Biochemist: The target is a peptidase M23 domain-containing protein from Phenylobacterium sp.

Target sequence: MSSFGPKGTGQRNDGVNIRARSGETVRASAAGDVVYAGDQVPGFGNLVLIKHADGWVTAYGHLARIDVKMQDKITQGQQIGQAGATGEVGEPQLHFEVRFAPTPQDRARPIDPMLVLPQ

Starting minibinder: QRPSKRELLERYLAAARAADRGPGFARRLAENPELLERALRIRSMRELRRFLRELRRRVRREVSDPRERRRLFERIEDFGIALMFFIDRLERQ

The two are predicted to dock like this:
């Protein structure tokens, strides 16, 4: 597992990297709308981006498979894909980001996901 | 080997068009060469916010139906979120 923040080498992790088995189900953390589903953002591999209420955005990277399409409406806990090792990682894992941008003028900044997850 | 910013934008717009039925944001942007080229030149969050404001201004001016306006504002928001991730990766290079 790789934690949020600086990595000591000048690189930065904008989320958390969670070890997973290849093919393990990945589910949406909350209801929302899919704003991106593809493999074109460098470093993420197969990526799903979901926007939620009140300006929240979640990202799910390194997926082996994407099971949703852009503009799909998502319920909390809905399967959105399967964990994998796409995007130049050495082991199956989920890259998970949380960002907050409550208005269109706000910069959506990454937030440590561990600060917003339930205990 | 890395996809160009143009390729990334074109693939995003193609996926967005496939998801939208009828006249939609992705089609309108792709059919406006001036706006498409401006989108391709965005290199910073400041430029992104300025571009999104201009898109919203055009929608308010050109689209009278409130439901269509709201739908297009939602698509502009989606586009901004996707571009933010691309810009973040560009700024790390």
């Amino acid at each position: 597992m790789s934690s949020f923040g600086p990595k000591g080498t000048g690189q930065r992790n904008d989320g958390v990297n969670i070890r997973a088995r290849s093919g393990e189900t990945v589910r949406a953390s909350a209801a929302g709308d899919v704003v991106y589903a593809g493999d074109q953002v460098p470093g993420f591999g197969n990526l799903v981006l979901i926007k939620h209420a009140d300006g929240w955005v979640t990202a799910y990277g390194h997926l082996a498979r994407i099971d949703v399409k852009m503009q799909d409406k998502i319920t909390q806990g809905q399967q959105i894909g399967q964990a994998g090792a796409t995007g130049e990682v050495g082991e199956p894992q989920l890259h998970f980001e949380v960002r907050f941008a409550p208005t269109p003028q706000d910069r959506a900044r990454p937030i440590d996901p561990m600060l917003v997850l339930p205990q | 080997q890395r996809p160009s910013k143009r390729e990334l934008l074109e693939r995003y717009l193609a996926a967005a068009r496939a998801a939208d039925r009828g006249p939609g944001f992705a089609r309108r942007l792709a059919e406006n060469p001036e706006l498409l080229e401006r989108a391709l030149r965005i290199r910073s969050m400041r430029e992104l916010r300025r571009f999104l404001r201009e898109l919203r201004r055009r929608v308010r001016r050109e689209v009278s139906d409130p439901r269509e306006r709201r739908r297009l504002f939602e698509r502009i928001e989606d586009f901004g979120i996707a571009l933010m991730f691309f810009i973040d990766r560009l700024e790390r290079q």

Structural biologist: All the structures and binding outcomes here come from computation, and none has been measured.

Biochemist: What's the predicted effect of R75Q on binding?

Structural biologist: Negative. The binder's Arg75, in helix 5, rests against the target's Gln71 and lies near its Lys51. Glutamine removes that pairing of positive charges but only grazes Gln71. The binder's Arg56 and Arg89 also stop packing against the target's Pro104 and Pro42, respectively.

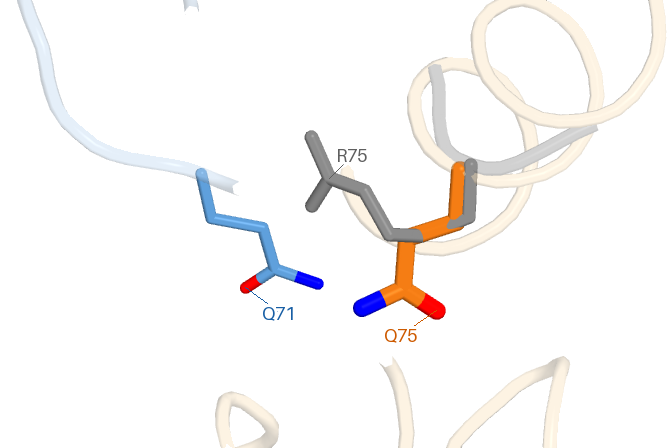
R75Q beside the target's Gln71, with the old side chain gray, the new one orange and target residues blue. In every panel, a dashed line is a polar contact in that particular model; the description keeps to bonds found in a majority of the models.

Biochemist: How would binding shift if the binder took on R75S?

Structural biologist: It would likely weaken. Serine makes no lasting contact with the target. Both replacements suggest that arginine's reach to the target's Gln71 is worth more than any repulsion costs. The starting design remains the incumbent.

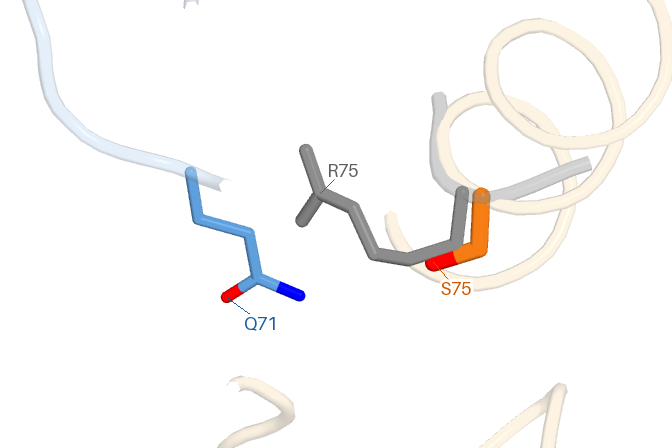
R75S and the target's Gln71.

Biochemist: Would swapping the incumbent for the M45L/F86Y variant improve our hit?

Structural biologist: Yes, a predicted improvement, and it becomes the incumbent. In helix 4, leucine lies against the target's Arg107, as methionine did. In helix 5, Phe86 touches the target's Tyr36 and Val41, whereas tyrosine meets Pro42, and the binder's Ala82 now contacts Tyr36. Aromatic rings often sit well against proline, but neither mutation can be credited alone.

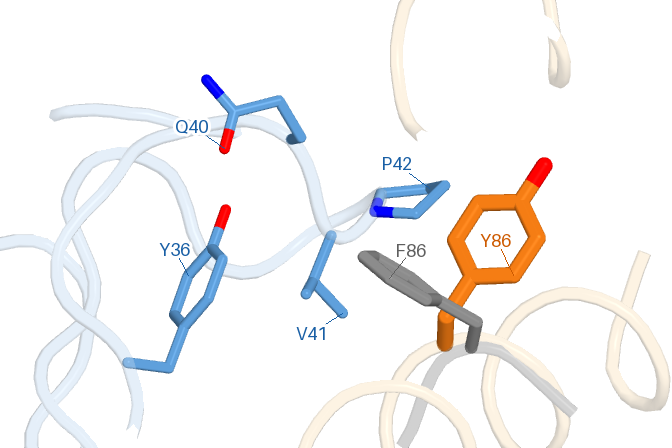
F86Y among the target's Tyr36, Gln40, Val41 and Pro42.

Biochemist: What's the computed effect of R11H?

Structural biologist: Positive, so it is carried forward. Arg11, in helix 1, forms a salt bridge with the target's Asp39 and touches Gln40. Histidine gives up the bridge but nestles against Tyr36, Gly38 and Gln40, and hydrogen-bonds to the backbone of Ala37. The binder's Pro3 also reaches the target's Pro42. The compact ring may fit this strand and loop more closely.

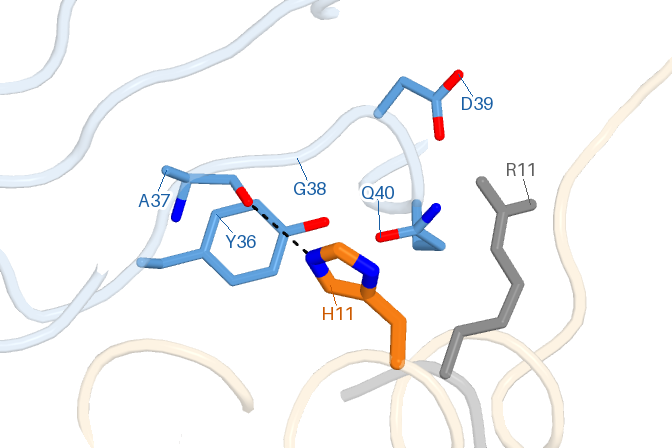
R11H beside the target's stretch from Tyr36 to Gln40.

Biochemist: How would binding respond to L45R?

Structural biologist: It would probably not shift, so leucine stays. In this incumbent's model, Leu45 has no consistent hold on the target. Arginine leans on the target's Arg107 and hydrogen-bonds to the backbone of Ala108, but brings positive charge near Arg99. Those effects may cancel.

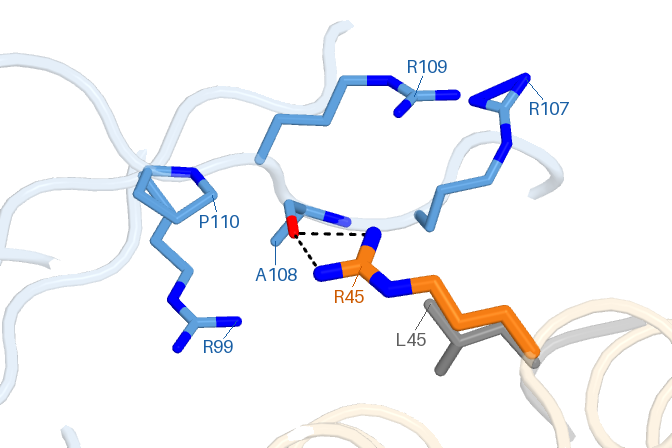
L45R near the target's Arg99, Arg107 and Ala108.

Biochemist: Would the D78M variant be an upgrade?

Structural biologist: No, a predicted setback. Asp78, in helix 5, touches the target's Val35 and makes a salt bridge with Lys51. Methionine keeps Val35 and adds Gln71, but cannot pair with the lysine. The lost charge is the likely cost, and aspartate stays.

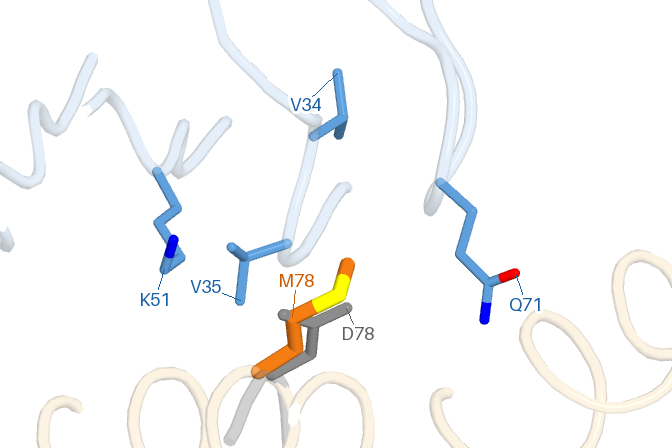
D78M with the target's Val35, Lys51 and Gln71.

Biochemist: What's the predicted effect of A15L/I81L?

Structural biologist: Strongly negative, so neither is kept. Position 15, in helix 1, still meets the target's Met70, and position 81, in helix 5, still meets Val35, Lys51 and Val57. However, the binder's His11 loses its hydrogen bond to the target's Ala37 and its contact with Gly38. Extra bulk or different branching may displace helix 1, though the contacts don't show which mutation is responsible.

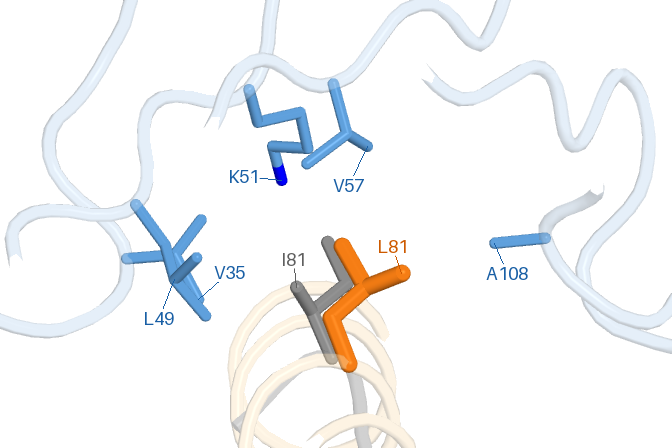
I81L among the target's Val35, Leu49, Lys51 and Val57.

Biochemist: How would binding shift with E74D?

Structural biologist: It would probably stay level. Either acid at this helix 5 position only brushes the target's Lys51, so shortening it seems to matter little. The binder's Met84 picks up the target's Arg99 without evident benefit, and the incumbent stands.

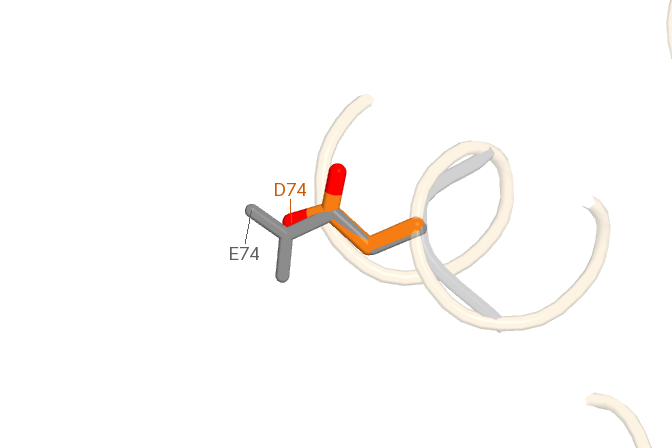
E74D, with no target residue near enough to be drawn.

Biochemist: Would trading the incumbent for R56K/A82K help?

Structural biologist: No, a large predicted setback. Position 56, in helix 4, skims the target's Pro104 either way. Ala82 sits against the target's Tyr36, and lysine extends to Val41 as well. Meanwhile, the binder's Pro3 leaves the target's Gln40 and Pro42, and its Leu8 leaves Tyr36. I suspect a long, charged chain crowds this greasy patch, but the mutations aren't tested separately.

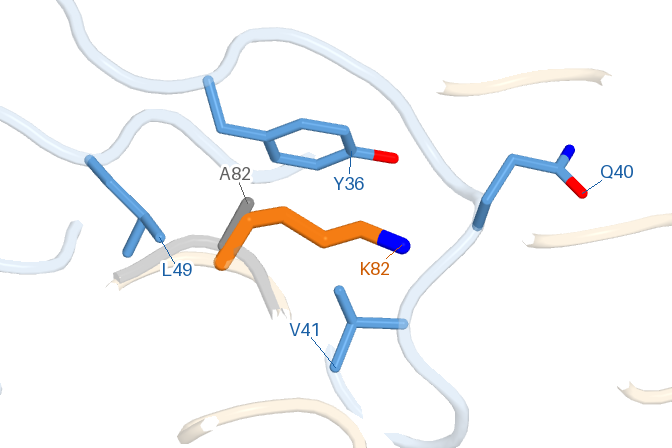
A82K beside the target's Tyr36, Gln40, Val41 and Leu49.

Biochemist: What's the modelled effect of E7S/A19V?

Structural biologist: Neutral. Both are in helix 1. Serine hydrogen-bonds to the target's Gln40, which Glu7 hardly reaches, and valine touches Gln71 as alanine does. But the binder's His11 loses its hold on the target's Tyr36, Ala37 and Gly38, perhaps offsetting the new bond. The incumbent stays.

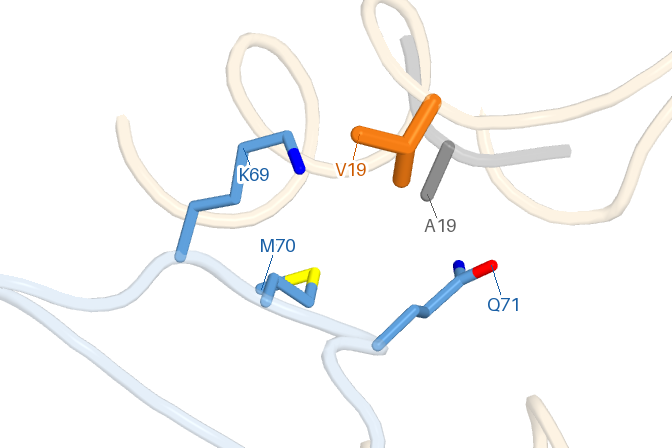
A19V near the target's Lys69, Met70 and Gln71.

Biochemist: What would Y12V do to binding?

Structural biologist: It would likely weaken it, so tyrosine stays. Tyr12, in helix 1, lies against the target's Met70. Valine touches both Met70 and Tyr36, yet the binder's His11 loses the target's Gly38, and its Asp20 loses a hydrogen bond to Gln71. The larger ring may help seat the whole helix.

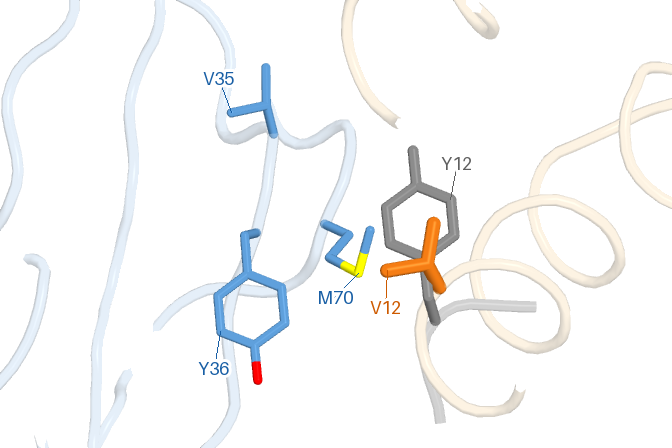
Y12V with the target's Val35, Tyr36 and Met70.

Biochemist: Would D78F/R92L improve our hit?

Structural biologist: No, it is predicted to be a step back. Phenylalanine spreads over the target's Asp33, Val35, Lys51 and Gln71, but forfeits the salt bridge to Lys51. At the end of helix 5, leucine touches the target's Arg12 and gives up Arg92's bridge to Asp14. The binder's Arg89 gains a bridge to the target's Glu97 but loses its hydrogen bond to Pro42. The result echoes D78M, though this pair alone can't assign blame.

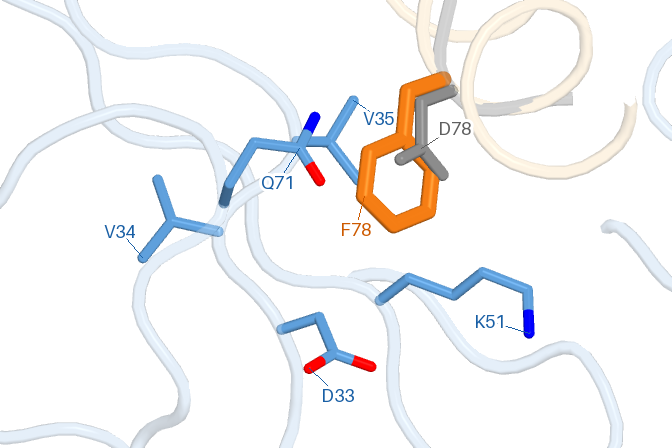
D78F among the target's Asp33, Val35, Lys51 and Gln71.

Biochemist: What's the predicted effect of R92E?

Structural biologist: Neutral, and arginine stays. The binder's Arg92 pairs with the target's Asp14 but sits near its positive Arg12 and Arg99. Glutamate escapes those and faces the negative Asp14 instead. These mixed surroundings seem to favor neither charge.

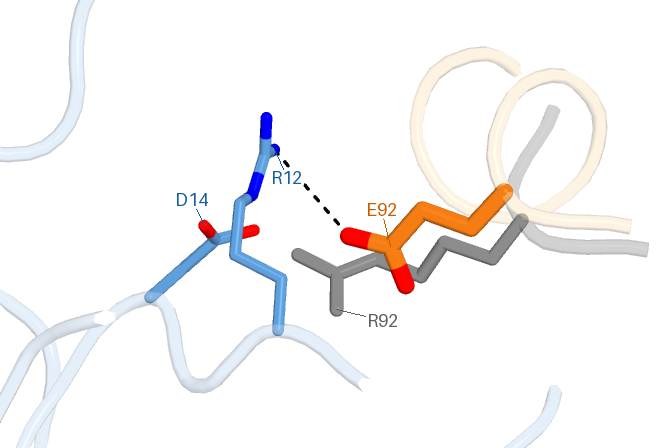
R92E near the target's Arg12 and Asp14.

Biochemist: How would binding shift if the binder took on L8F?

Structural biologist: It would probably strengthen, making this the incumbent. Leu8, in helix 1, contacts the target's Tyr36 and Gln40. Phenylalanine keeps both and reaches Val41, plausibly covering that hydrophobic surface more fully. Farther off, the binder's Met84 meets the target's Arg99, and its Arg92 hydrogen-bonds to the backbone of the target's Arg12.

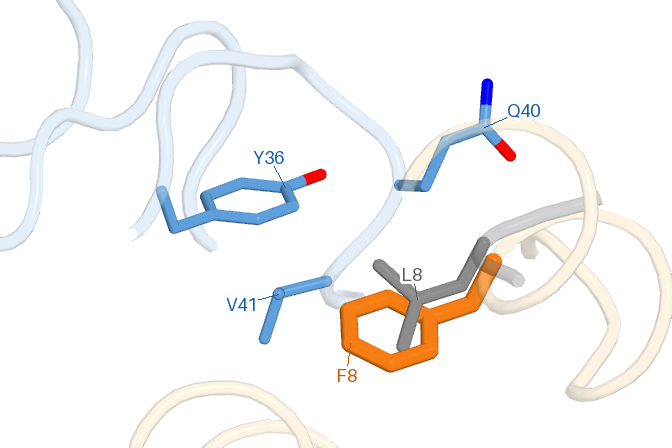
L8F against the target's Tyr36, Gln40 and Val41.

Biochemist: Would swapping in R2K be an improvement?

Structural biologist: No, a lateral change in the predictions, so it isn't kept. Arg2, in the binder's opening loop, rests on the target's Pro42. Lysine leaves it and only grazes the target's Glu88, suggesting that this peripheral contact contributes little.

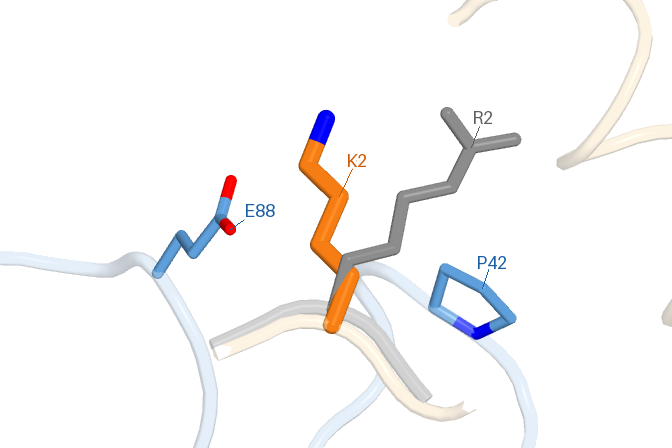
R2K with the target's Pro42 and Glu88.

Biochemist: What's the computed effect of R92L on its own?

Structural biologist: Neutral, and the incumbent holds. Leucine still touches the target's Arg12 but loses the hydrogen bond to its backbone and the salt bridge to Asp14. Those links appear dispensable. That points toward D78F as the trouble in the earlier pair, although the incumbent has since changed.

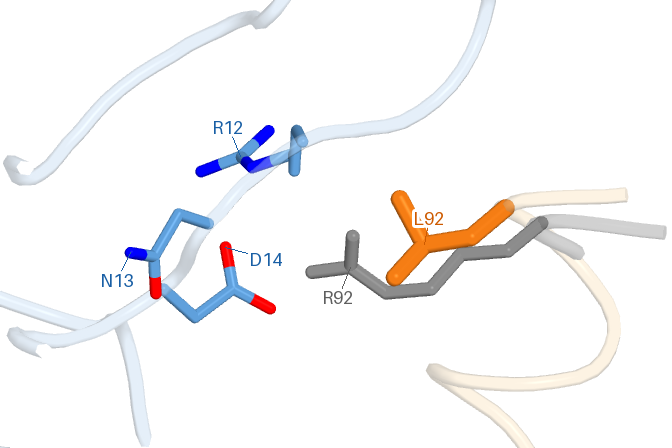
R92L beside the target's Arg12, Asn13 and Asp14.

Biochemist: How would binding shift with H11R?

Structural biologist: It would probably not move, so histidine stays. Arginine restores the salt bridge to the target's Asp39 and keeps Gln40, while giving up Tyr36, Gly38 and the bond to Ala37. Histidine's earlier advantage therefore seems to depend on context. Perhaps the binder's Phe8 now secures this patch, but the contacts don't settle it.

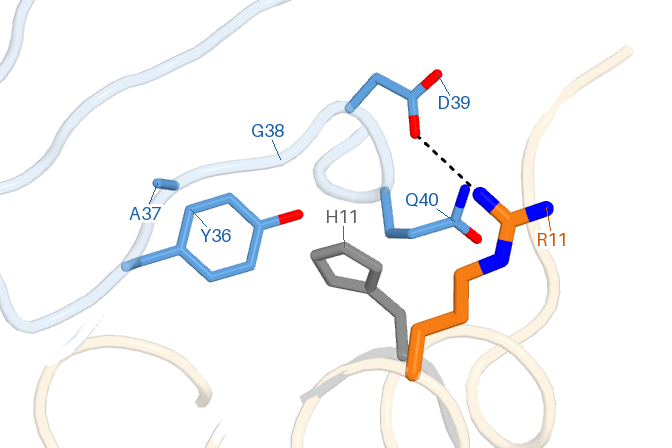
H11R alongside the target's Tyr36, Ala37, Gly38, Asp39 and Gln40.

Biochemist: Which design comes out best overall?

Structural biologist: The one carrying L8F/R11H/M45L/F86Y. It is predicted to bind far better than the start, and its modelled interface is confident.

Final sequence: QRPSKREFLEHYLAAARAADRGPGFARRLAENPELLERALRIRSLRELRRFLRELRRRVRREVSDPRERRRLFERIEDFGIALMFYIDRLERQ

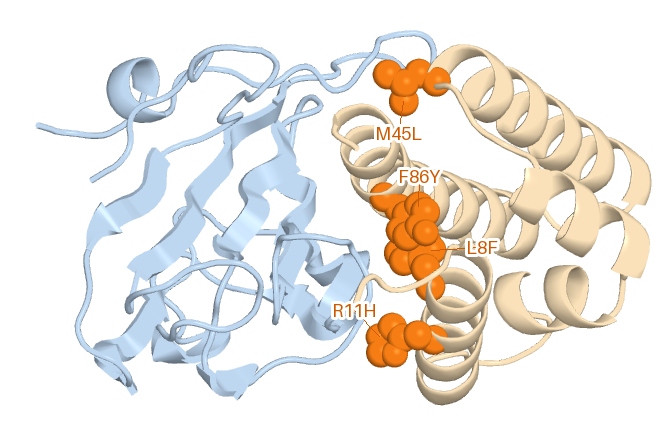
The final complex, with the target pale blue, the binder pale orange and side chains that differ from the start as orange spheres.

Biochemist: So what does this target want from a binder?

Structural biologist: The predictions favor a hydrophobic core on helix 5, flanked by charge pairs. The binder's Ile81 meets the target's Val35 and Val57, and its Phe85 lies among Phe44, Leu49, Val57 and Ala59. Its Glu77 and Asp78 pair with the target's Lys51, its Asp88 pairs with Arg99, and its Arg89 bonds to the backbone of Pro42. Of these, only positions 78 and 81 are varied, so the others rest on modelled contacts alone. Position 78 favors an acid, and position 75 a long arginine that reaches the target's Gln71.

The predictions also favor rings along the target's Tyr36 to Pro42 stretch: phenylalanine at binder position 8, histidine at 11, though arginine does as well once Phe8 is present, and tyrosine at 86, which only appears together with Leu45. The binder's Tyr12 is preferred to valine against the target's Met70. Positions 2, 45, 74 and 92 tolerate the replacements tried.

They disfavor trading Asp78 for a hydrophobic residue or shortening Arg75 or Tyr12. The largest predicted losses come from paired mutations, so the cautious course is to keep Ala15 and Ala82 small and leave Ile81 as it is.